Minibinder variants against a Cellulomonas HIRAN domain-containing protein

The target was a HIRAN domain-containing protein from Cellulomonas, or possibly one domain of it.

Target sequence: MQALVADGFLAAEAPALQTSIVAALDVRERAVPQPLRAELHVDRGAGDRLVLSWRNVVVGFVPPDRVAALAAQLPDRKAVVVVPGVVHPSGDIWRVWVGEEPADGFPAAPEGLDTLPVPEPTIAGLPIKLLRDRDADPHA

Starting binder: MTVLERLEAAVARFSREGGSPAEAQELAYQVNKFGSRFYDNPADLDSEAEHRRFKRLKLRMADLFYDYVEAYRRQ

The two are predicted to dock like this:
């Protein structure tokens, strides 16, 4: 089942989800960043929250001002609900656009879209590449 | 214990006890990393029931992750 998004929007909280979004990309997509057409899954979370997934990964949340219109299209919990989207580079990070790809490029994130704390790499007196992959998995 | 069982236990512990922002982010990442892995290798979950368990886990962790931010902002 496909829901309609009349006016597209950026998913909330992409900066805090960067390692997760990158985990959803394949090797070629990581090597050559460009906009990727995405089938986004929409699920109800707690309260009025709508959760966006791509390739079994949570990649964002529907911002509060867009929840009502999209939630009105969701059936009961049994149906898979999808919306079109675009996973795209935006400066030094990945973002997720919900809806049809905009003709005039992706807008800047509005104020208050991203509220979650972002784990920044701690530089211990040494410069590191901005595109350095997360390599802080000592347990694998 | 399976990876799914370990993640379920970790999310349940975090739900009861809480933790730091870094712990919430790492746990959310580990759940999402597992999700991306079985997208690439669907046989990593043997049954439809296990797929439903993972979907519930993923959504529960998304909620805990988001609710943690709300508490952090109040400080």
């Amino acid at each position: 089942m496909q829901a309609l998004v009349a006016d597209g929007f950026l998913a909330a909280e992409a900066p805090a989800l960067q390692t997760s979004i990158v985990a959803a990309l394949d090797v070629r997509e990581r090597a050559v960043p460009q906009p990727l057409r995405a089938e986004l899954h929409v699920d109800r979370g707690a309260g009025d929250r709508l959760v966006l997934s791509w390739r079994n990964v949570v990649v964002g949340f529907v911002p509060p001002d867009r929840v009502a219109a999209l939630a009105a299209q969701l059936p009961d919990r049994k149906a898979v609900v999808v919306v079109p989207g675009v996973v795209h580079p935006s400066g030094d990070i990945w973002r997720v656009w919900v809806g049809e790809e905009p003709a005039d490029g992706f807008p800047a994130a509005p104020e208050g879209l991203d509220t979650l704390p972002v784990p920044e790499p701690t530089i211990a007196g040494l410069p590191i590449k901005l595109l350095r992959d997360r390599d802080a998995d000592p347990h694998a | 214990m399976t990876v799914l069982e370990r993640l379920e236990a970790a999310v349940a512990r975090f739900s009861r006890e809480g933790g730091s922002p870094a712990e919430a982010q790492e746990l959310a990442y580990q759940v999402n990393k597992f999700g991306s892995r079985f997208y690439d290798n669907p046989a990593d979950l043997d049954s439809e029931a296990e797929h439903r368990r993972f979907k519930r886990l993923k959504l529960r962790m998304a909620d805990l992750f988001y609710d943690y931010v709300e508490a952090y902002r109040r400080q």

Every structure and every effect on binding described here was computed by a predictive model, and none was measured.

Trial 1 made the mutation Phe54Leu in the binder's third helix, and it scored about level with the starting design. Phe54 had only grazed the target's Asn56, and leucine found no steady partner, so there was probably little to lose by removing the ring. The starting design remained the current lead.

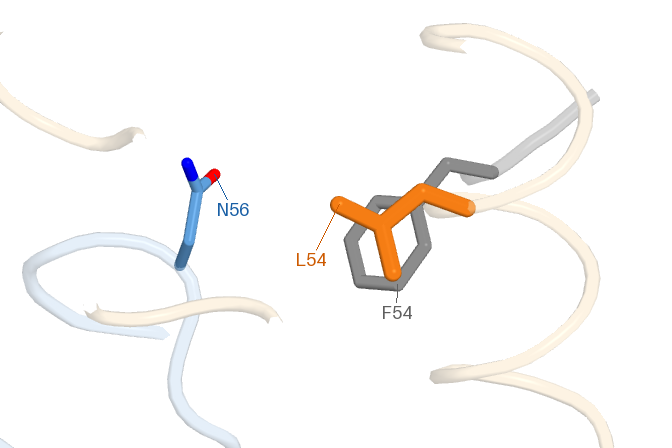
Phe54Leu beside target Asn56, with the old side chain in gray, the new one in orange and the target in blue. Dashes in these pictures mark polar contacts in a single prediction; the text goes by what most predictions agree on, which may be fewer bonds.

Trial 2 combined Leu59Phe and Tyr66Thr, both in the third helix, and the result was a large predicted loss. Leu59 had rested against the target's Asp43 and Val51, and Tyr66 against its Arg49 and Phe61, all in strands. The variant could not be placed reliably on the target, so its contacts were unknown. Phenylalanine may have crowded one site, or threonine may have been too short for the other, but the trial did not separate the two. Neither mutation was kept.

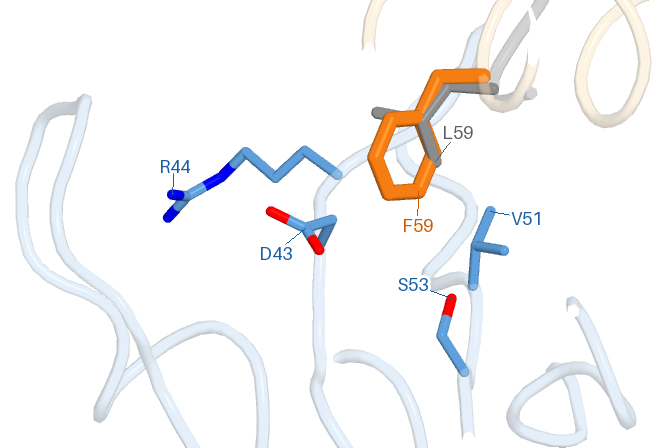
Leu59Phe with target Asp43, Arg44, Val51 and Ser53.

In trial 3, Arg73Ala, near the end of the third helix, left predicted binding essentially unchanged. The arginine had made marginal contact with target Thr115, while the alanine sat against target Pro117 in a shifted pose. Binder Gln25 lost its hydrogen bond to the backbone of that proline, and binder Asn32 lost its packing against target Val58. The gains and losses may have offset each other, and the mutation was not carried forward.

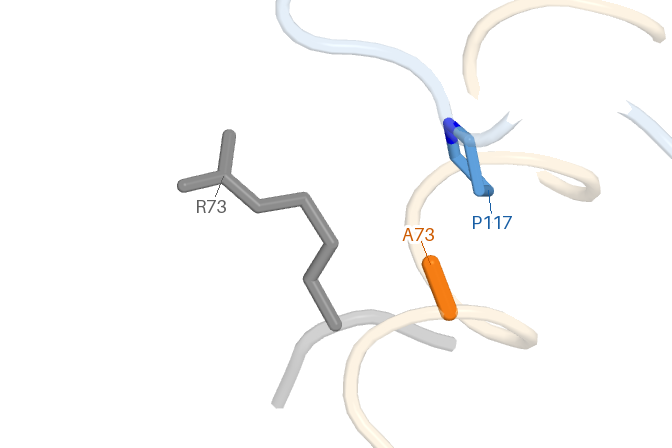
Arg73Ala near target Pro117, with the old binder laid onto the new pose.

Trial 4 introduced Ser36Lys in the second helix and scored above the current lead. Serine had formed a hydrogen bond to the backbone of target Ala23. The longer lysine lay against the target's Ala24 and Arg55 and made a salt bridge with its loop residue Asp26. That pairing probably outweighed two new like-charge approaches, one between the lysine and target Arg55 and one between binder Asp40 and target Asp26. The backbone of binder Gly35 also gained a hydrogen bond to target Asn56. This variant became the current lead.

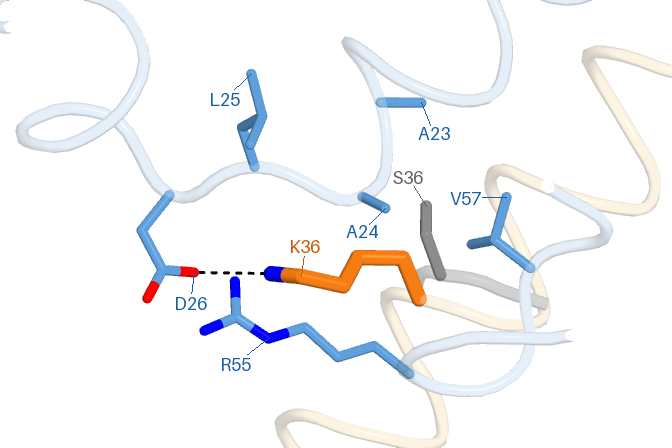
Ser36Lys among target Ala23, Ala24, Asp26 and Arg55.

Trial 5 paired Tyr39Glu in the second helix with Tyr72Gln in the third, and predicted binding was weaker. Tyr39 had packed against the target's loop residues Arg55 and Asn56. Glutamate stayed against Arg55 but exchanged the packing on Asn56 for a hydrogen bond. Tyr72 had touched Ala140 at the target's C-terminus, whereas glutamine held no lasting contact. Losing a broad aromatic surface at either position could explain the result, and both tyrosines were retained.

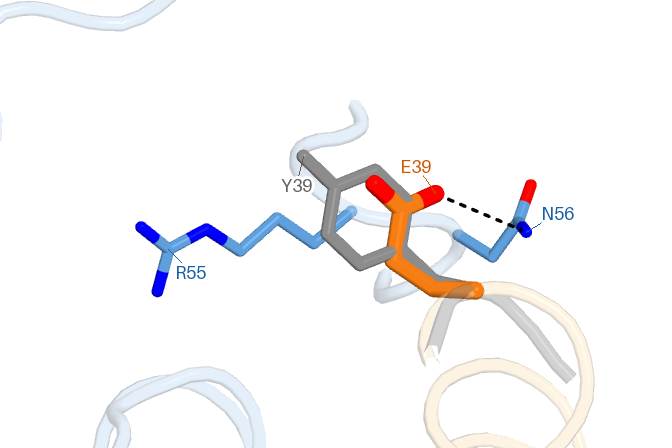
Tyr39Glu next to target Arg55 and Asn56.

Trial 6 put Pro21Val and Phe38Ile into the second helix, for a large predicted gain. Pro21 had lacked a steady partner, but valine settled against target Pro117, a suitable match for a small nonpolar side chain. At position 38, both the old and the new residue only brushed target Asn56. Elsewhere, binder Asn32 recovered its packing against target Val58, and binder Lys58 gained a hydrogen bond to target Asn56. The valine contact was the more visible change, but neither mutation was tried alone, so the credit belonged to the pair. Both joined Ser36Lys in the current lead.

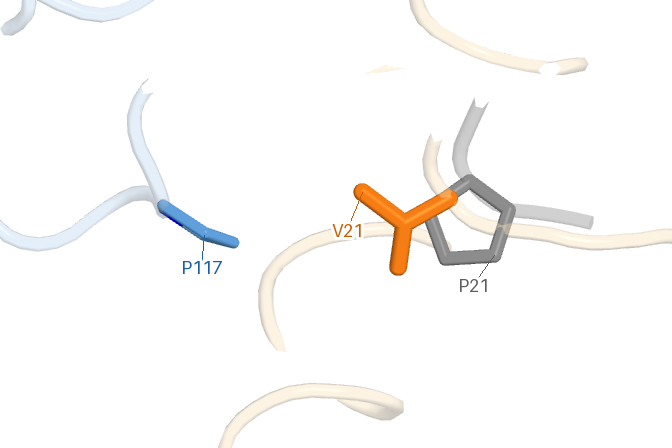
Pro21Val beside target Pro117.

With Tyr29Leu, in the second helix, trial 7 produced neither a predicted gain nor a loss. Leucine leaned on target Thr19 just as tyrosine had, which suggested that this contact needed some nonpolar bulk but not the ring or its hydroxyl. The current lead kept Tyr29.

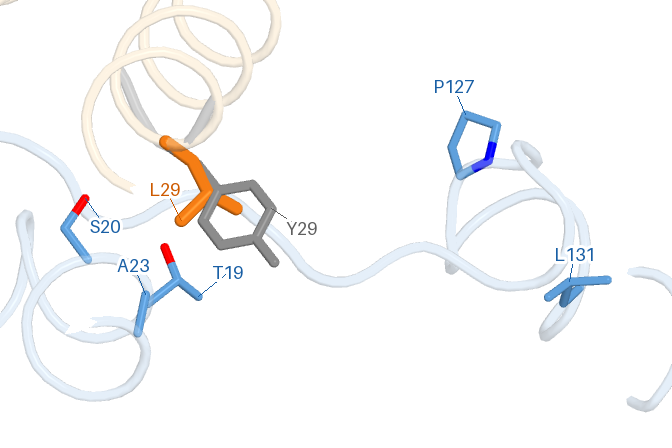
Tyr29Leu with target Thr19, Ser20, Ala23, Pro127 and Leu131.

Trial 8 tested Lys55Arg in the third helix, and it scored on a par with the current lead. Arginine preserved the salt bridge to target Asp43, so either positive side chain seemed able to serve there. Binder Lys58 lost its hydrogen bond to target Asn56 without evident cost. Lys55 stayed in place.

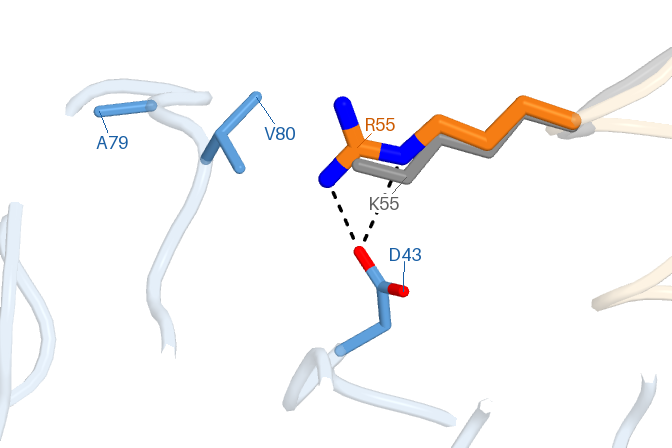
Lys55Arg with target Asp43, Ala79 and Val80.

In trial 9, Lys36Ile in the second helix scored far below the current lead. Isoleucine made nonpolar contacts with the target's Ala23, Ala24 and Val57, but gave up the salt bridge to Asp26 and the packing against Arg55. Binder Asn32 also stopped packing against target Val58, and the hydrogen bond from binder Lys58 to target Asn56 disappeared. Hydrophobic contact was apparently a poor substitute for the charge pair, and the mutation was discarded.

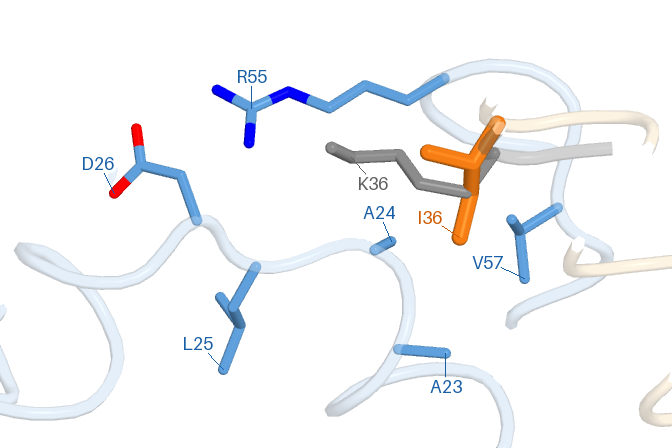
Lys36Ile among target Ala23, Ala24, Asp26, Arg55 and Val57.

Trial 10 placed Asp67Trp in the third helix, which weakened predicted binding. The aspartate had formed a salt bridge with target Arg49, while tryptophan only skimmed target Ala46. Binder Asp63, one helical turn away, lost its own salt bridge to Arg49 too. The bulky neutral ring seemed to disrupt the acidic surroundings of that arginine while adding almost no packing, and it was not kept.

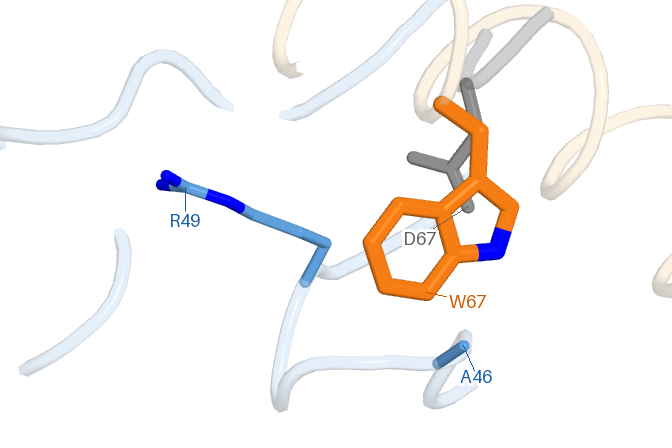
Asp67Trp near target Ala46 and Arg49.

Trial 11, Ile38Glu in the second helix, gave a predicted loss. Both side chains had only slight contact with target Asn56, so their direct contacts did not explain it. Other parts of the interface changed, however: binder Asn32 and Ala62 lost packing against target Val58 and Val51, respectively, and binder Lys58 lost its hydrogen bond to target Asn56. A charge in place of a hydrophobic residue may have altered how the two helices sat on the target. Ile38 was retained.

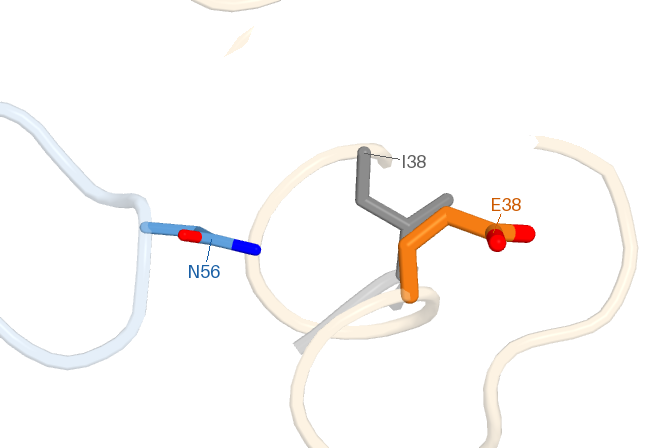
Ile38Glu beside target Asn56.

Trial 12 made Lys36Arg in the second helix, and predicted binding was about as strong as before. Arginine reproduced lysine's salt bridge with target Asp26 and its packing against target Ala24 and Arg55. It added hydrogen bonds to the backbone of target Ala23 and Ala24, but also brought its charge close to Arg55. Taken with the serine and isoleucine variants, this suggested that the main need here was a long, positive side chain that could reach Asp26. The current lead kept lysine.

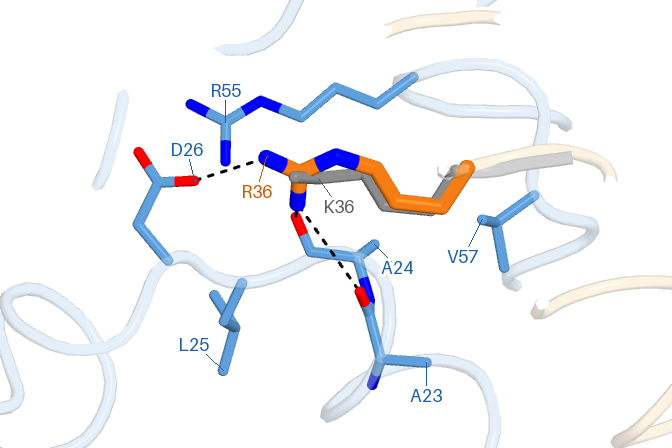
Lys36Arg among target Ala23, Ala24, Asp26 and Arg55.

In trial 13, Met61Arg in the third helix made predicted binding much weaker. Methionine had lain against Val58 on a target strand, and arginine hardly touched it. Binder Asn32, Lys58 and Ala62 also gathered around that valine, so the likely cost was putting a charge into a sheltered spot suited to a nonpolar side chain. The mutation was dropped.

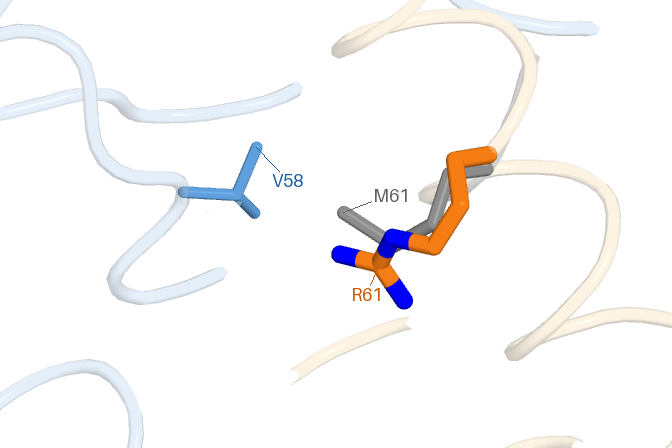
Met61Arg next to target Val58.

Trial 14 introduced Phe65Ser in the third helix and scored much the same as the current lead. The ring had contacted the target's Ala16, Leu17 and Leu116, whereas serine kept only a faint touch on Leu116. The contacts did not explain why so much hydrophobic packing could be removed at no clear cost. Phe65 remained in the current lead.

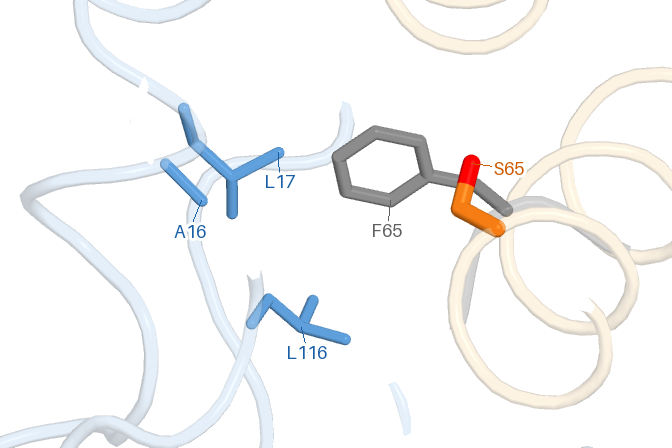
Phe65Ser with target Ala16, Leu17 and Leu116.

Trial 15 tested Asp67Glu in the third helix, and predicted binding was stronger. Unlike the aspartate, which had paired with target Arg49, glutamate had no steady contact with the target. The new packing appeared elsewhere: binder Tyr29 against target Ala23, binder Phe65 against target Phe61, and binder Tyr68 against target Leu116. The benefit was therefore probably indirect. Glutamate kept a negative charge in the region, as tryptophan had not, which may have mattered more than a direct salt bridge from this position. The mutation entered the current lead.

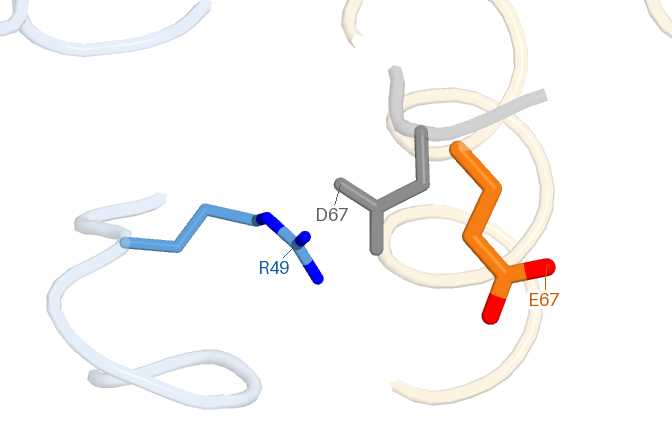
Asp67Glu near target Arg49.

Trial 16, Tyr39Trp in the second helix, made no appreciable difference to predicted binding. Tryptophan covered the same target residues as tyrosine, Arg55 and Asn56, so either aromatic ring appeared adequate against this loop. Tyr39 was kept.

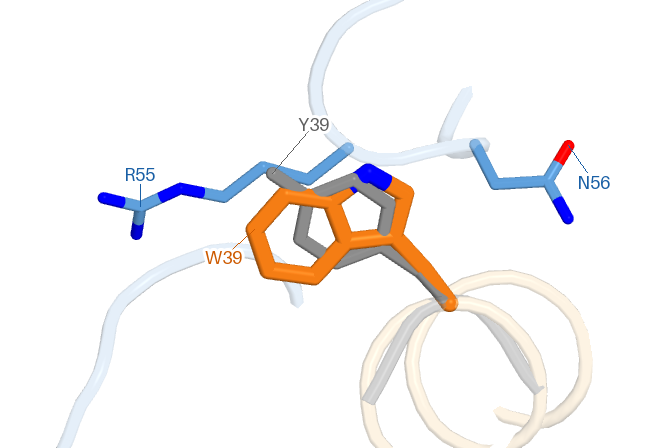
Tyr39Trp next to target Arg55 and Asn56.

The best design overall came from trial 15. It carried Pro21Val, Ser36Lys, Phe38Ile and Asp67Glu, scored far above the starting binder, and had a confidently predicted interface.

Final binder: MTVLERLEAAVARFSREGGSVAEAQELAYQVNKFGKRIYDNPADLDSEAEHRRFKRLKLRMADLFYEYVEAYRRQ

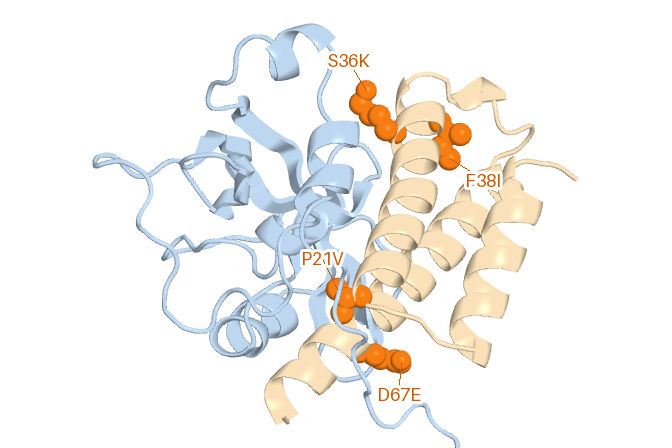
The whole final complex, with the target in pale blue, the binder in pale orange and the side chains that differ from the start as orange spheres.

The predictions favored a binder that met this target with two helices, combining nonpolar packing with well-placed charges. On the second helix, the clearest preference was for lysine or arginine at position 36, facing target Asp26. Val21 and Ile38 were favored as a pair, and either tyrosine or tryptophan suited position 39. Binder Gln25 and Asn32 supplied hydrogen bonds in the final model, although neither was varied.

On the third helix, the predictions favored nonpolar Met61 against target Val58 and an acidic residue at position 67, preferably glutamate. Either lysine or arginine at position 55 paired with target Asp43, while binder Asp63 and Glu70 engaged target Arg49 in the final model. Binder Leu59 and Tyr66, which covered the target's strands, were best left alone on the evidence of one joint change. Positions 29, 54, 65 and 73 each tolerated the smaller residue tried. The changes to avoid, as modelled, were isoleucine at 36, glutamate at 38, arginine at 61, tryptophan at 67, and replacing the tyrosines at 39 and 72 together with polar side chains.